A tyrosine on a helix near the end of the target's chain is the only aromatic ring that our starting nanobody leans on. The target is a Rap1a/Tai family immunity protein from Pseudomonas, possibly one domain of it. Every structure and binding outcome here comes from computation, with nothing measured at the bench.

Target sequence: MKKIKWAVAAALLMSGQAWSATGNDLISWVPSYERDAMTWESGMLLGYVSGASNMLNGVVFCAPKATNGQNTAIVIKFLKNNPERWGEDATSLVYDALTNSYPKCKKA

Starting nanobody sequence: QVQLQESGGGLVQAGGSLRLSCAASGNLENVAAMGWYRQAPGKERELVAGIKAYGRTIYADSVKGRFTISRDNAKNTVYLQMNSLKPEDTAVYYCAVNRLRIGPKITFDTYWGQGTQVTVSS

Predicted starting complex, target first:
């Protein structure tokens, strides 16, 4: 059964934000994604990074031309370079990976 | 702290139009989304429309094609154009703002306006 309860009440931002994941979950999905396999794990990795990026892009960093594939590649590289951090919250790891790679948004 | 001032509600006949406005002030750093919820008597508050970075929008199925959300970034104001109104649209409409909170986890705070009554008569 899907976990959809709070997404109805707070859907201004993102679907899927109710799921709590860590870097260990993200890295576990990477082998299937890198093999270009059409698996559950590939979809989870791409979906998680894309959902998190959608929430952050245009807010804490600005990369209007960045693609979901590019963002996923950046996150994978960050995870592989930082194995000591795999126990941390997945969205926070995506935040760090992307904000280290893209510029801050300009003030209007 | 974000303060939200709604306006534009009122009484209108079925088939008519209204335009709601919500002006945001205070600390507007890391605002990720702005939008509208509504609550009819005896019902739960529901999302009506939202607008995010780069102009991306979301609508409840019940209002698609009739309602349009837009934003004026210079005025920090979000609008809801409501066309082809039905008695079922009668509700208190609340402006909402989500600000991201950056910490050990990425979370957000939701700020609410006072609400504005929309009444659609037959």
């Amino acid at each position: 059964m899907k976990k959809i309860k709070w997404a109805v009440a707070a859907a201004l931002l993102m679907s899927g934000q109710a799921w709590s994941a860590t870097g260990n979950d993200l890295i576990s999905w990477v082998p299937s994604y890198e093999r270009d396999a059409m698996t559950w794990e590939s979809g989870m990795l791409l979906g998680y990074v894309s959902g998190a990026s959608n929430m952050l892009n245009g807010v804490v960093f600005c990369a209007p031309k960045a693609t979901n594939g590019q963002n996923t590649a950046i996150v994978i590289k960050f995870l592989k370079n930082n194995p000591e951090r795999w126990g941390e919250d997945a969205t926070s790891l995506v935040y760090d990976a992307l904000t280290n790679s893209y510029p801050k948004c300009k003030k209007a | 702290q974000v303060q939200l001032q709604e306006s534009g509600g009122g009484l209108v006949q079925a088939g008519g139009s209204l335009r709601l406005s919500c002006a945001a002030s205070g600390n507007l750093e890391n605002v990720a989304a702005m939008g509208w919820y509504r609550q009819a008597p005896g019902k739960e508050r529901e999302l009506v429309a939202g607008i995010k970075a780069y102009g991306r929008t979301i609508y409840a199925d019940s209002v698609k094609g009739r309602f349009t959300i837009s934003r004026d970034n210079a005025k920090n104001t979000v609008y809801l154009q409501m066309n082809s109104l039905k008695p079922e649209d009668t509700a208190v409409y609340y402006c909402a703002v989500n600000r991201l909170r950056i910490g050990p986890k990425i979370t957000f705070d939701t700020y609410w306006g006072q609400g504005t009554q929309v009444t659609v008569s037959s």

Numbering runs sequentially along each chain, not by an antibody scheme. At the outset, the binder's CDR3 reaches that tyrosine, Y95, along with target M55 and V59. Its CDR2 lies along target N54, N57 and G58, and its framework meets the helix carrying target A9 and L12. Each step makes substitutions in the template, the best design so far, and is judged against it.

Is this binder improved by A32L in CDR1 with R56N in CDR2?

Prediction: It appears not; binding worsens greatly. Binder A32 only grazes target L13, M55 and V59, while R56 hydrogen-bonds to the side chain and backbone of target N54. The variant finds no reliable placement. Leucine may crowd the interface and asparagine may fall short of its partner, but we cannot separate the two.

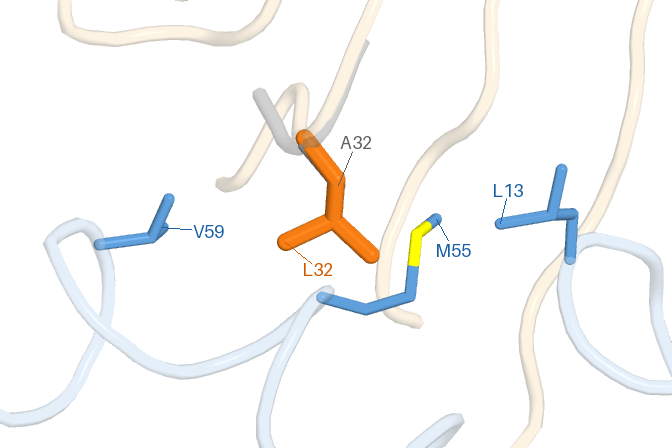
A32L beside target L13, M55 and V59, with the old side chain gray, the new one orange and target residues blue. Here and below, any dashes link polar atoms that lie close in one sampled model; the discussion ignores those that don't recur across predictions.

What happens to binding of the target when the binder carries R56H alone?

Prediction: Binding probably deteriorates. Histidine keeps no steady contact where arginine bonded to target N54. The binder shifts, and its Y54 loses a hydrogen bond to the backbone of target G58. Arginine's long reach and multiple donors seem hard to replace with a short ring.

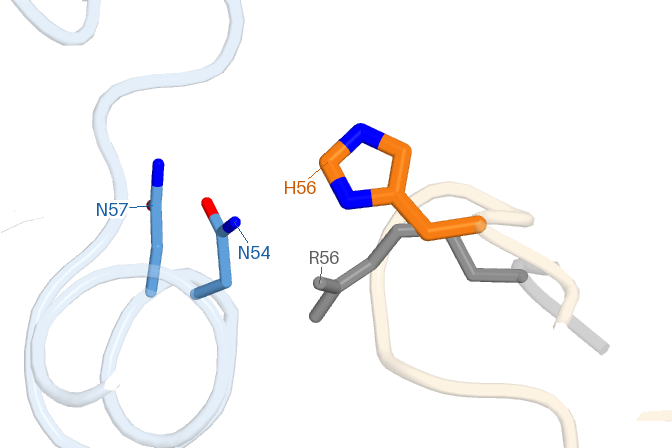
R56H with target N54 and N57.

Does A32M strengthen how the binder holds onto the target?

Prediction: No, binding gets much weaker. Methionine replaces the small CDR1 alanine near target L13, M55 and V59, and no dependable complex emerges. With even a flexible hydrophobic chain faring so poorly, space here is probably tight.

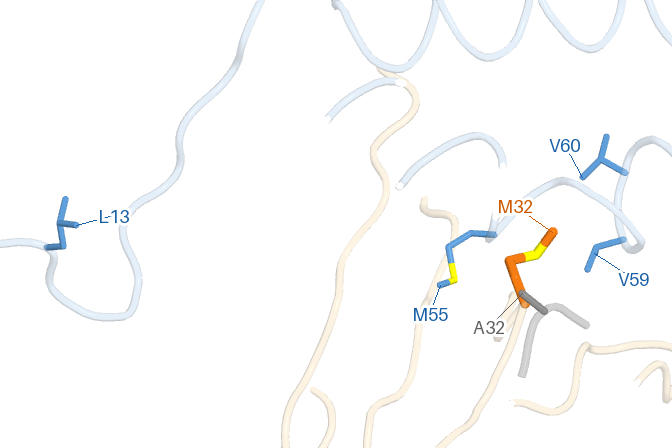
A32M with target L13, M55, V59 and V60.

What's the likely effect of K52Y in CDR2 with N98H in CDR3?

Prediction: Likely a large gain in binding. Both old side chains rest against target L13. Now binder Y52 lies against target M14, N54 and M55, while H98 touches both methionines and hydrogen-bonds to the M14 backbone. The binder repositions, bringing CDR1 onto target M55 and V59 but giving up contacts that include Y37 with target L12. Rings plausibly suit this greasy surface better than lysine and asparagine, though the credit belongs to the pair. Both substitutions enter the template.

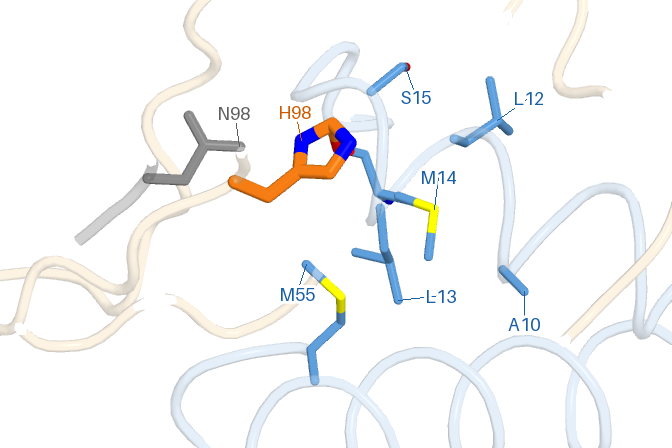
N98H with target A10, L12, L13, M14, S15 and M55.

Would G50E in CDR2 with L100Y in CDR3 help or hurt the interaction with the target?

Prediction: Hurt. Binder G50 scarcely reaches target M14, and glutamate now presses against it. At binder position 100, leucine's contacts with target L56 and V59 give way to tyrosine's with V59 and V60, including a hydrogen bond to the V59 backbone. Some CDR1 contacts vanish. A charge beside methionine or the lost fit against L56 could outweigh the new bond.

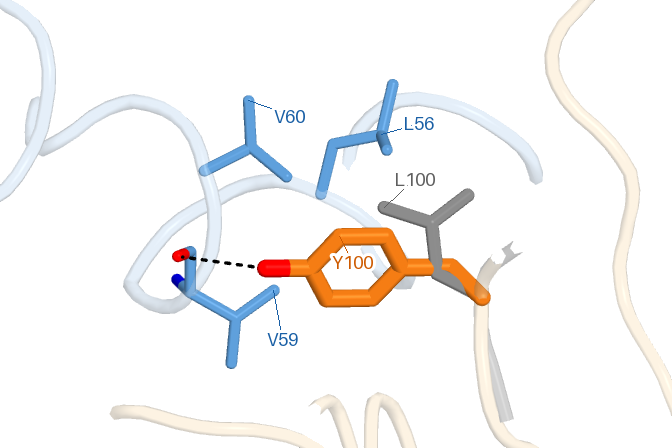
L100Y with target L56, V59 and V60.

What's the verdict on L100T with F108M, both in CDR3?

Prediction: Unfavourable, with far weaker binding. In the template, binder L100 covers target L56 and V59, and F108 covers target M55. The variant has no trustworthy bound arrangement. Each substitution trims a hydrophobic side chain, so less of this patch may be buried.

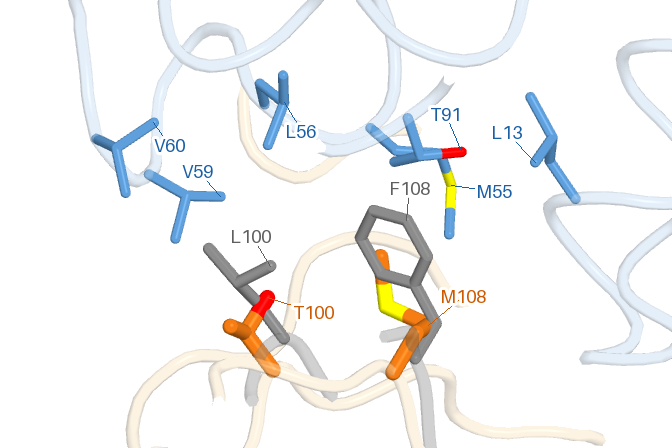
F108M and L100T, laid onto the earlier design's pose, with target L13, M55, L56, V59, V60 and T91.

Is this binder improved by G50P in CDR2?

Prediction: It appears so. Where glycine only brushed target M14, proline nestles against target W6 and L13. Binder L47 gains target A10, and A53 and Y54 gain target G58, although Y54 lets go of target N54 and H98 of target M55. Proline probably supplies a compact nonpolar surface for the helix, and may stiffen the binder's backbone too. G50P joins the template.

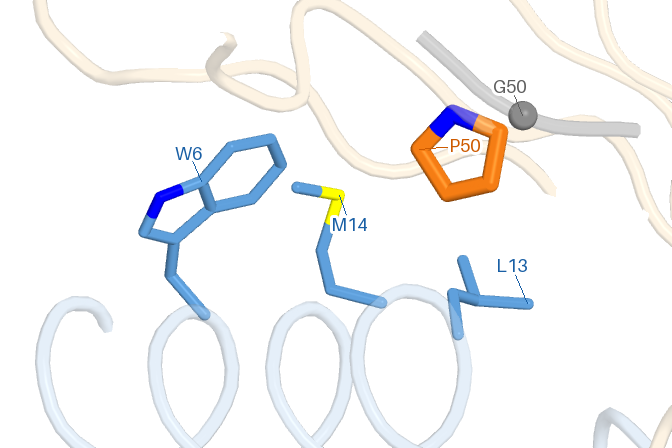
G50P with target W6, L13 and M14.

What happens to binding when the binder carries Y54N in CDR2 and P104G in CDR3?

Prediction: Binding probably deteriorates sharply. Binder Y54 spreads across target N57, G58, C62 and P64, whereas P104 has no lasting contact. The variant cannot be placed with confidence. Losing the broad ring is an obvious suspect, but glycine could also loosen CDR3.

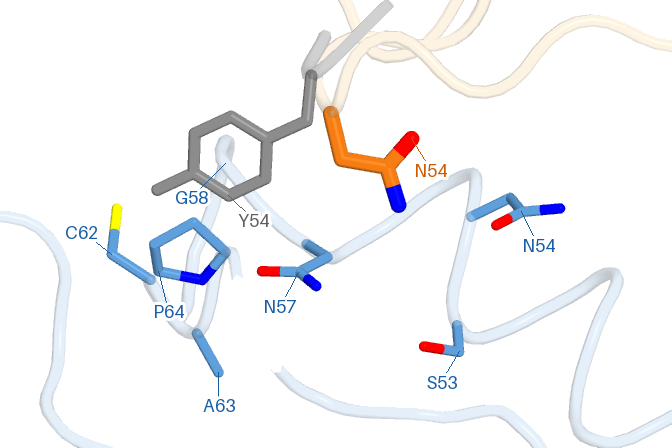
Y54N, laid onto the earlier design's pose, with target S53, N54, N57, G58, C62, A63 and P64.

Does F108N in CDR3 strengthen the binder's hold?

Prediction: No, binding gets far weaker. Asparagine still touches target M55, as phenylalanine did, and adds a hydrogen bond to the backbone of target M14. But the binder moves, pulling its Y37 off target M14 and its L47 off target W6 and A10. A new hydrogen bond evidently need not repay the loss of a large hydrophobic ring.

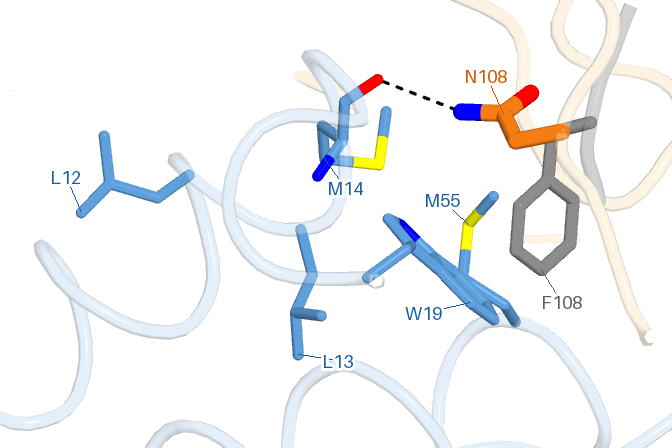
F108N with target L12, L13, M14, W19 and M55.

What's the likely effect of H98L in CDR3?

Prediction: Likely a large loss in binding. In the current template, binder H98 touches target L13 and hydrogen-bonds to its backbone. Leucine, whose side chain cannot make that bond, meets target M14 instead, and binder L47 trades target W6, A10 and L13 for M14. Histidine may hold this helix in register in a way that grease alone cannot.

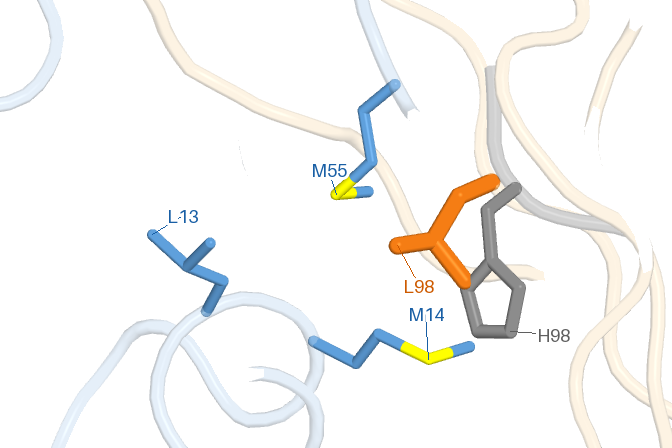
H98L with target L13, M14 and M55.

Would I102L in CDR3 help or hurt?

Prediction: Hurt. Leucine keeps isoleucine's contact with target Y95 and adds target V60, while binder H98 picks up target M55. These contacts do not explain the decline. Perhaps isoleucine's branching near the backbone suits the loop's shape better.

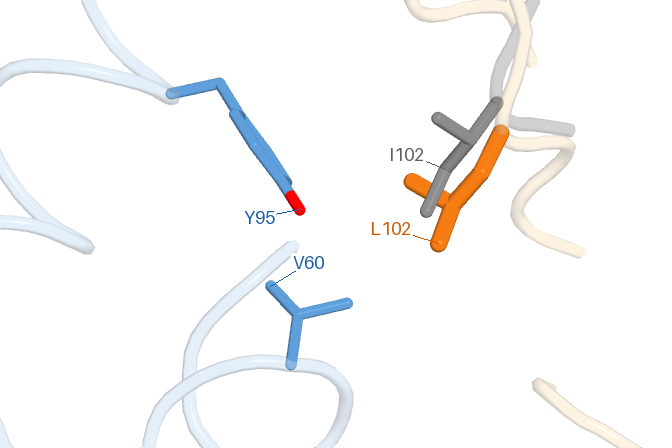
I102L with target V60 and Y95.

What's the verdict on Y52T in CDR2 with F108S in CDR3?

Prediction: Unfavourable, with much weaker binding. Both binder rings lie against target M55 in the template. Threonine retains only target N54, and serine merely skims target L13 through G16. The binder shifts, and its I106 loses a backbone hydrogen bond to target S92. Uncovering M55 is a plausible cost, though neither substitution is isolated.

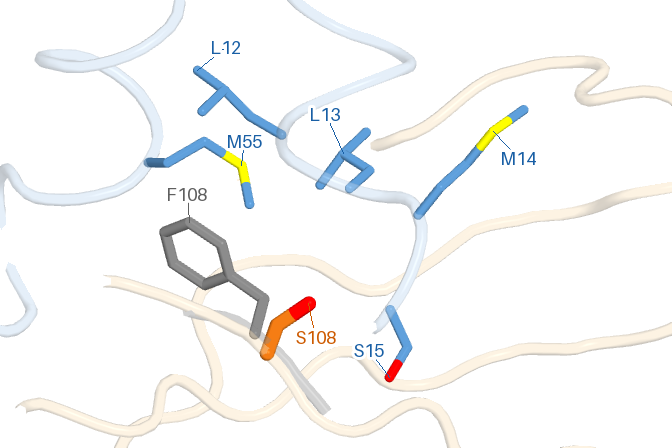
F108S with target L12, L13, M14, S15 and M55.

Is this binder improved by R56Y in CDR2 with I106Y in CDR3?

Prediction: It appears not; binding worsens considerably. Binder R56 now bonds to target N54 and the A66 backbone, whereas tyrosine just rests against N54. Binder I106 fits against target T91, S92 and Y95, but its replacement keeps only Y95. Binder H98 also loses its bond to target L13. These rings seem to bring bulk at the expense of well-placed hydrogen bonds.

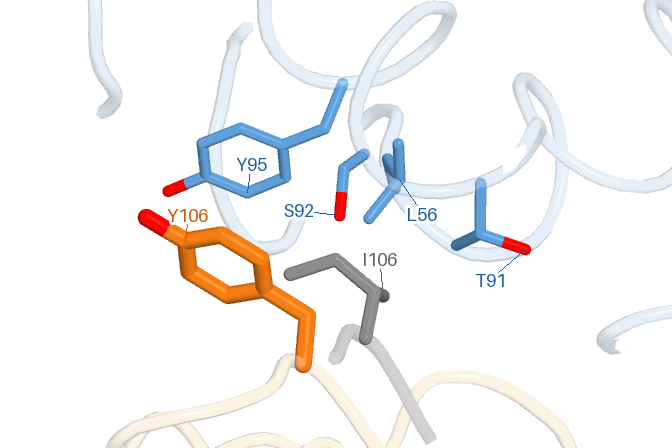
I106Y with target L56, T91, S92 and Y95.

What happens to binding when the binder carries Y54F in CDR2?

Prediction: Binding probably deteriorates. Phenylalanine touches the same target residues as tyrosine: N57, G58, C62 and P64. Farther off, binder L47 leaves target W6, A10 and L13 for A11. The hydroxyl appears to matter, but it has no steady hydrogen bond in the template, so the local contacts leave the reason open.

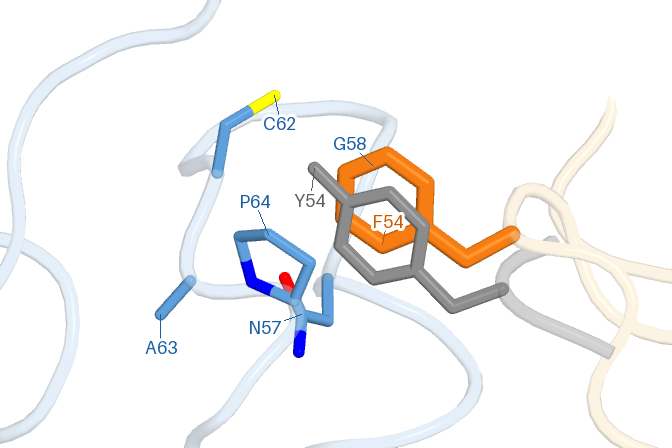
Y54F with target N57, G58, C62, A63 and P64.

Does Y54N in CDR2 with I106F in CDR3 strengthen the binder's hold?

Prediction: No, binding gets much weaker. Asparagine keeps only N57 of the target loop that tyrosine covered. Phenylalanine leaves target S92 and Y95, keeping T91 and reaching A52, M55 and L56. In the shifted complex, binder K105 forms a salt bridge with target D89, but binder L100 loses target L56 and I102 loses target Y95. The salt bridge apparently cannot offset the disturbed packing.

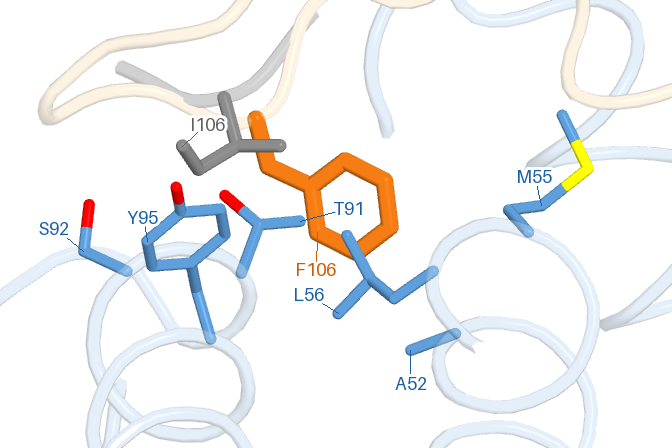
I106F with target A52, M55, L56, T91, S92 and Y95.

What's the likely effect of Y52F with A53I, neighbours in CDR2?

Prediction: Likely a large loss in binding. Binder Y52 lies against target N54 and M55, and A53 sits on target G58. No convincing complex forms after the change. Isoleucine may be too big for such a close approach to glycine, though the missing hydroxyl could also contribute.

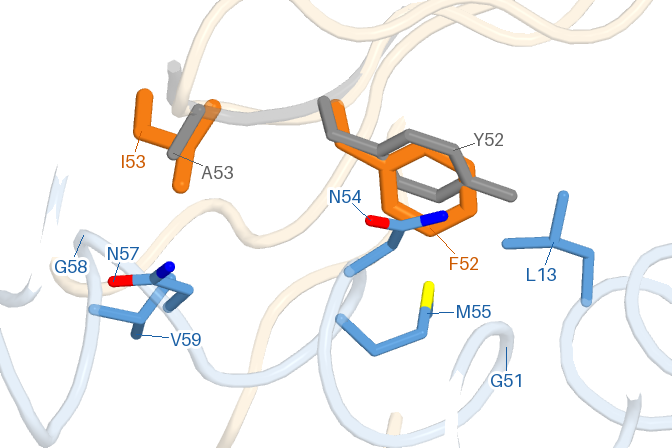
Y52F and A53I, laid onto the earlier design's pose, with target L13, G51, N54, M55, N57, G58 and V59.

Would A32Q in CDR1 with Y59T in CDR2 help or hurt?

Prediction: Hurt, and badly. Binder A32 now tucks against target M55, while Y59 lies at the fringe of target W6. The variant has no settled placement. The result fits the earlier trouble with longer side chains at position 32, but Y59T may share the blame.

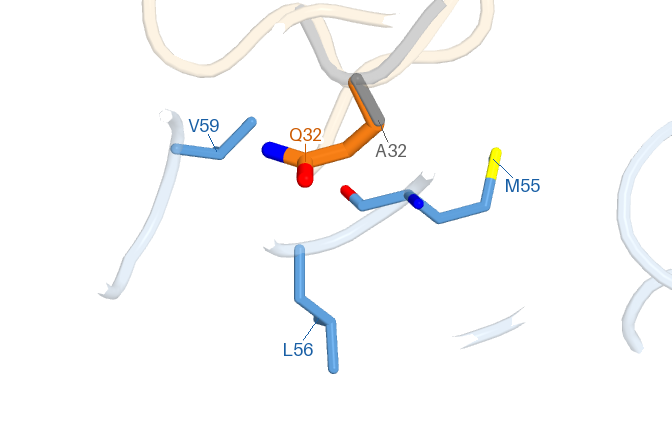
A32Q, laid onto the earlier design's pose, with target M55, L56 and V59.

What's the verdict on R56A in CDR2 with I102Y in CDR3?

Prediction: Unfavourable, with far weaker binding. Alanine cannot make arginine's bonds to target N54 and A66, and tyrosine puts a large ring where isoleucine met target Y95. The binder's position becomes uncertain. Each site has already proved sensitive on its own, so both may contribute.

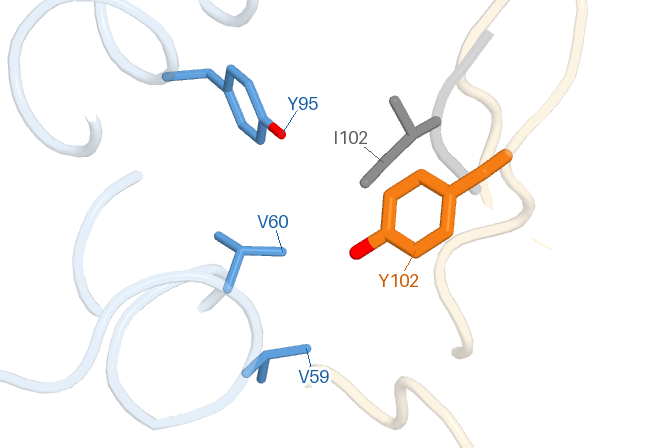
I102Y, laid onto the earlier design's pose, with target V59, V60 and Y95.

Is this binder improved by L100F in CDR3?

Prediction: It appears not; binding worsens greatly. Binder L100 fits among target L56, V59 and V60, and with phenylalanine no credible bound arrangement remains. Since both are hydrophobic, shape is the likelier issue: a flat, rigid ring may fit poorly among these branched side chains.

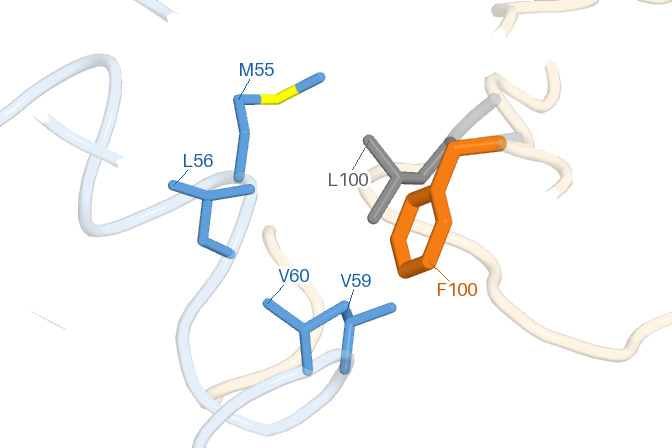
L100F, laid onto the earlier design's pose, with target M55, L56, V59 and V60.

The best design overall carries K52Y, N98H and G50P. It is predicted to bind far better than the starting nanobody, with a confidently modelled interface.

Final nanobody sequence: QVQLQESGGGLVQAGGSLRLSCAASGNLENVAAMGWYRQAPGKERELVAPIYAYGRTIYADSVKGRFTISRDNAKNTVYLQMNSLKPEDTAVYYCAVHRLRIGPKITFDTYWGQGTQVTVSS

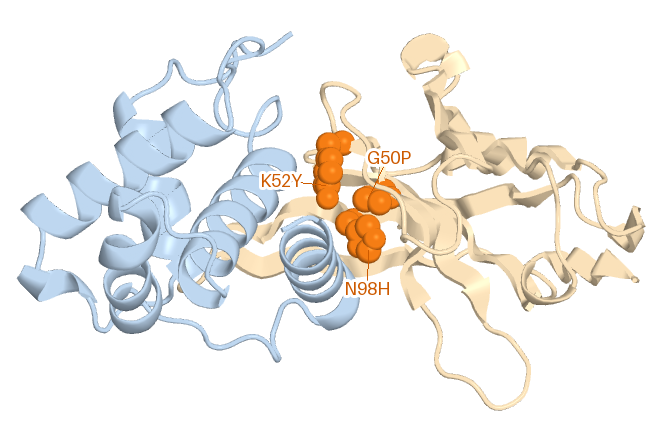
The whole final complex, with the target pale blue, the binder pale orange and side chains that differ from the start as orange spheres.

So what does this target want from a binder? The predictions favor a closely fitted hydrophobic centre. Around target M55, that means rings at binder positions 52 and 108 and a small alanine at 32. Target L56, V59 and V60 suit leucine at binder position 100, and the helix bearing target T91, S92 and Y95 suits isoleucines at 102 and 106. Against the helix bearing target W6 and L13, the predictions favor a compact proline at binder position 50 beside framework L47, with histidine at 98 to bond to the target's backbone. Along the target's stretch from N54 to A66, they favor alanine, tyrosine and arginine at binder positions 53, 54 and 56, the arginine supplying long-reaching hydrogen bonds.

They disfavor enlarging binder position 32, shrinking 108, putting a ring at 100, and replacing H98 or R56. Rings at 102 and 106 and a charge at 50 also look unpromising, though these appear only alongside other substitutions. Even changes as mild as I102L and Y54F weaken predicted binding, and an added hydrogen bond or salt bridge is no assurance of a gain when the surrounding packing gives way.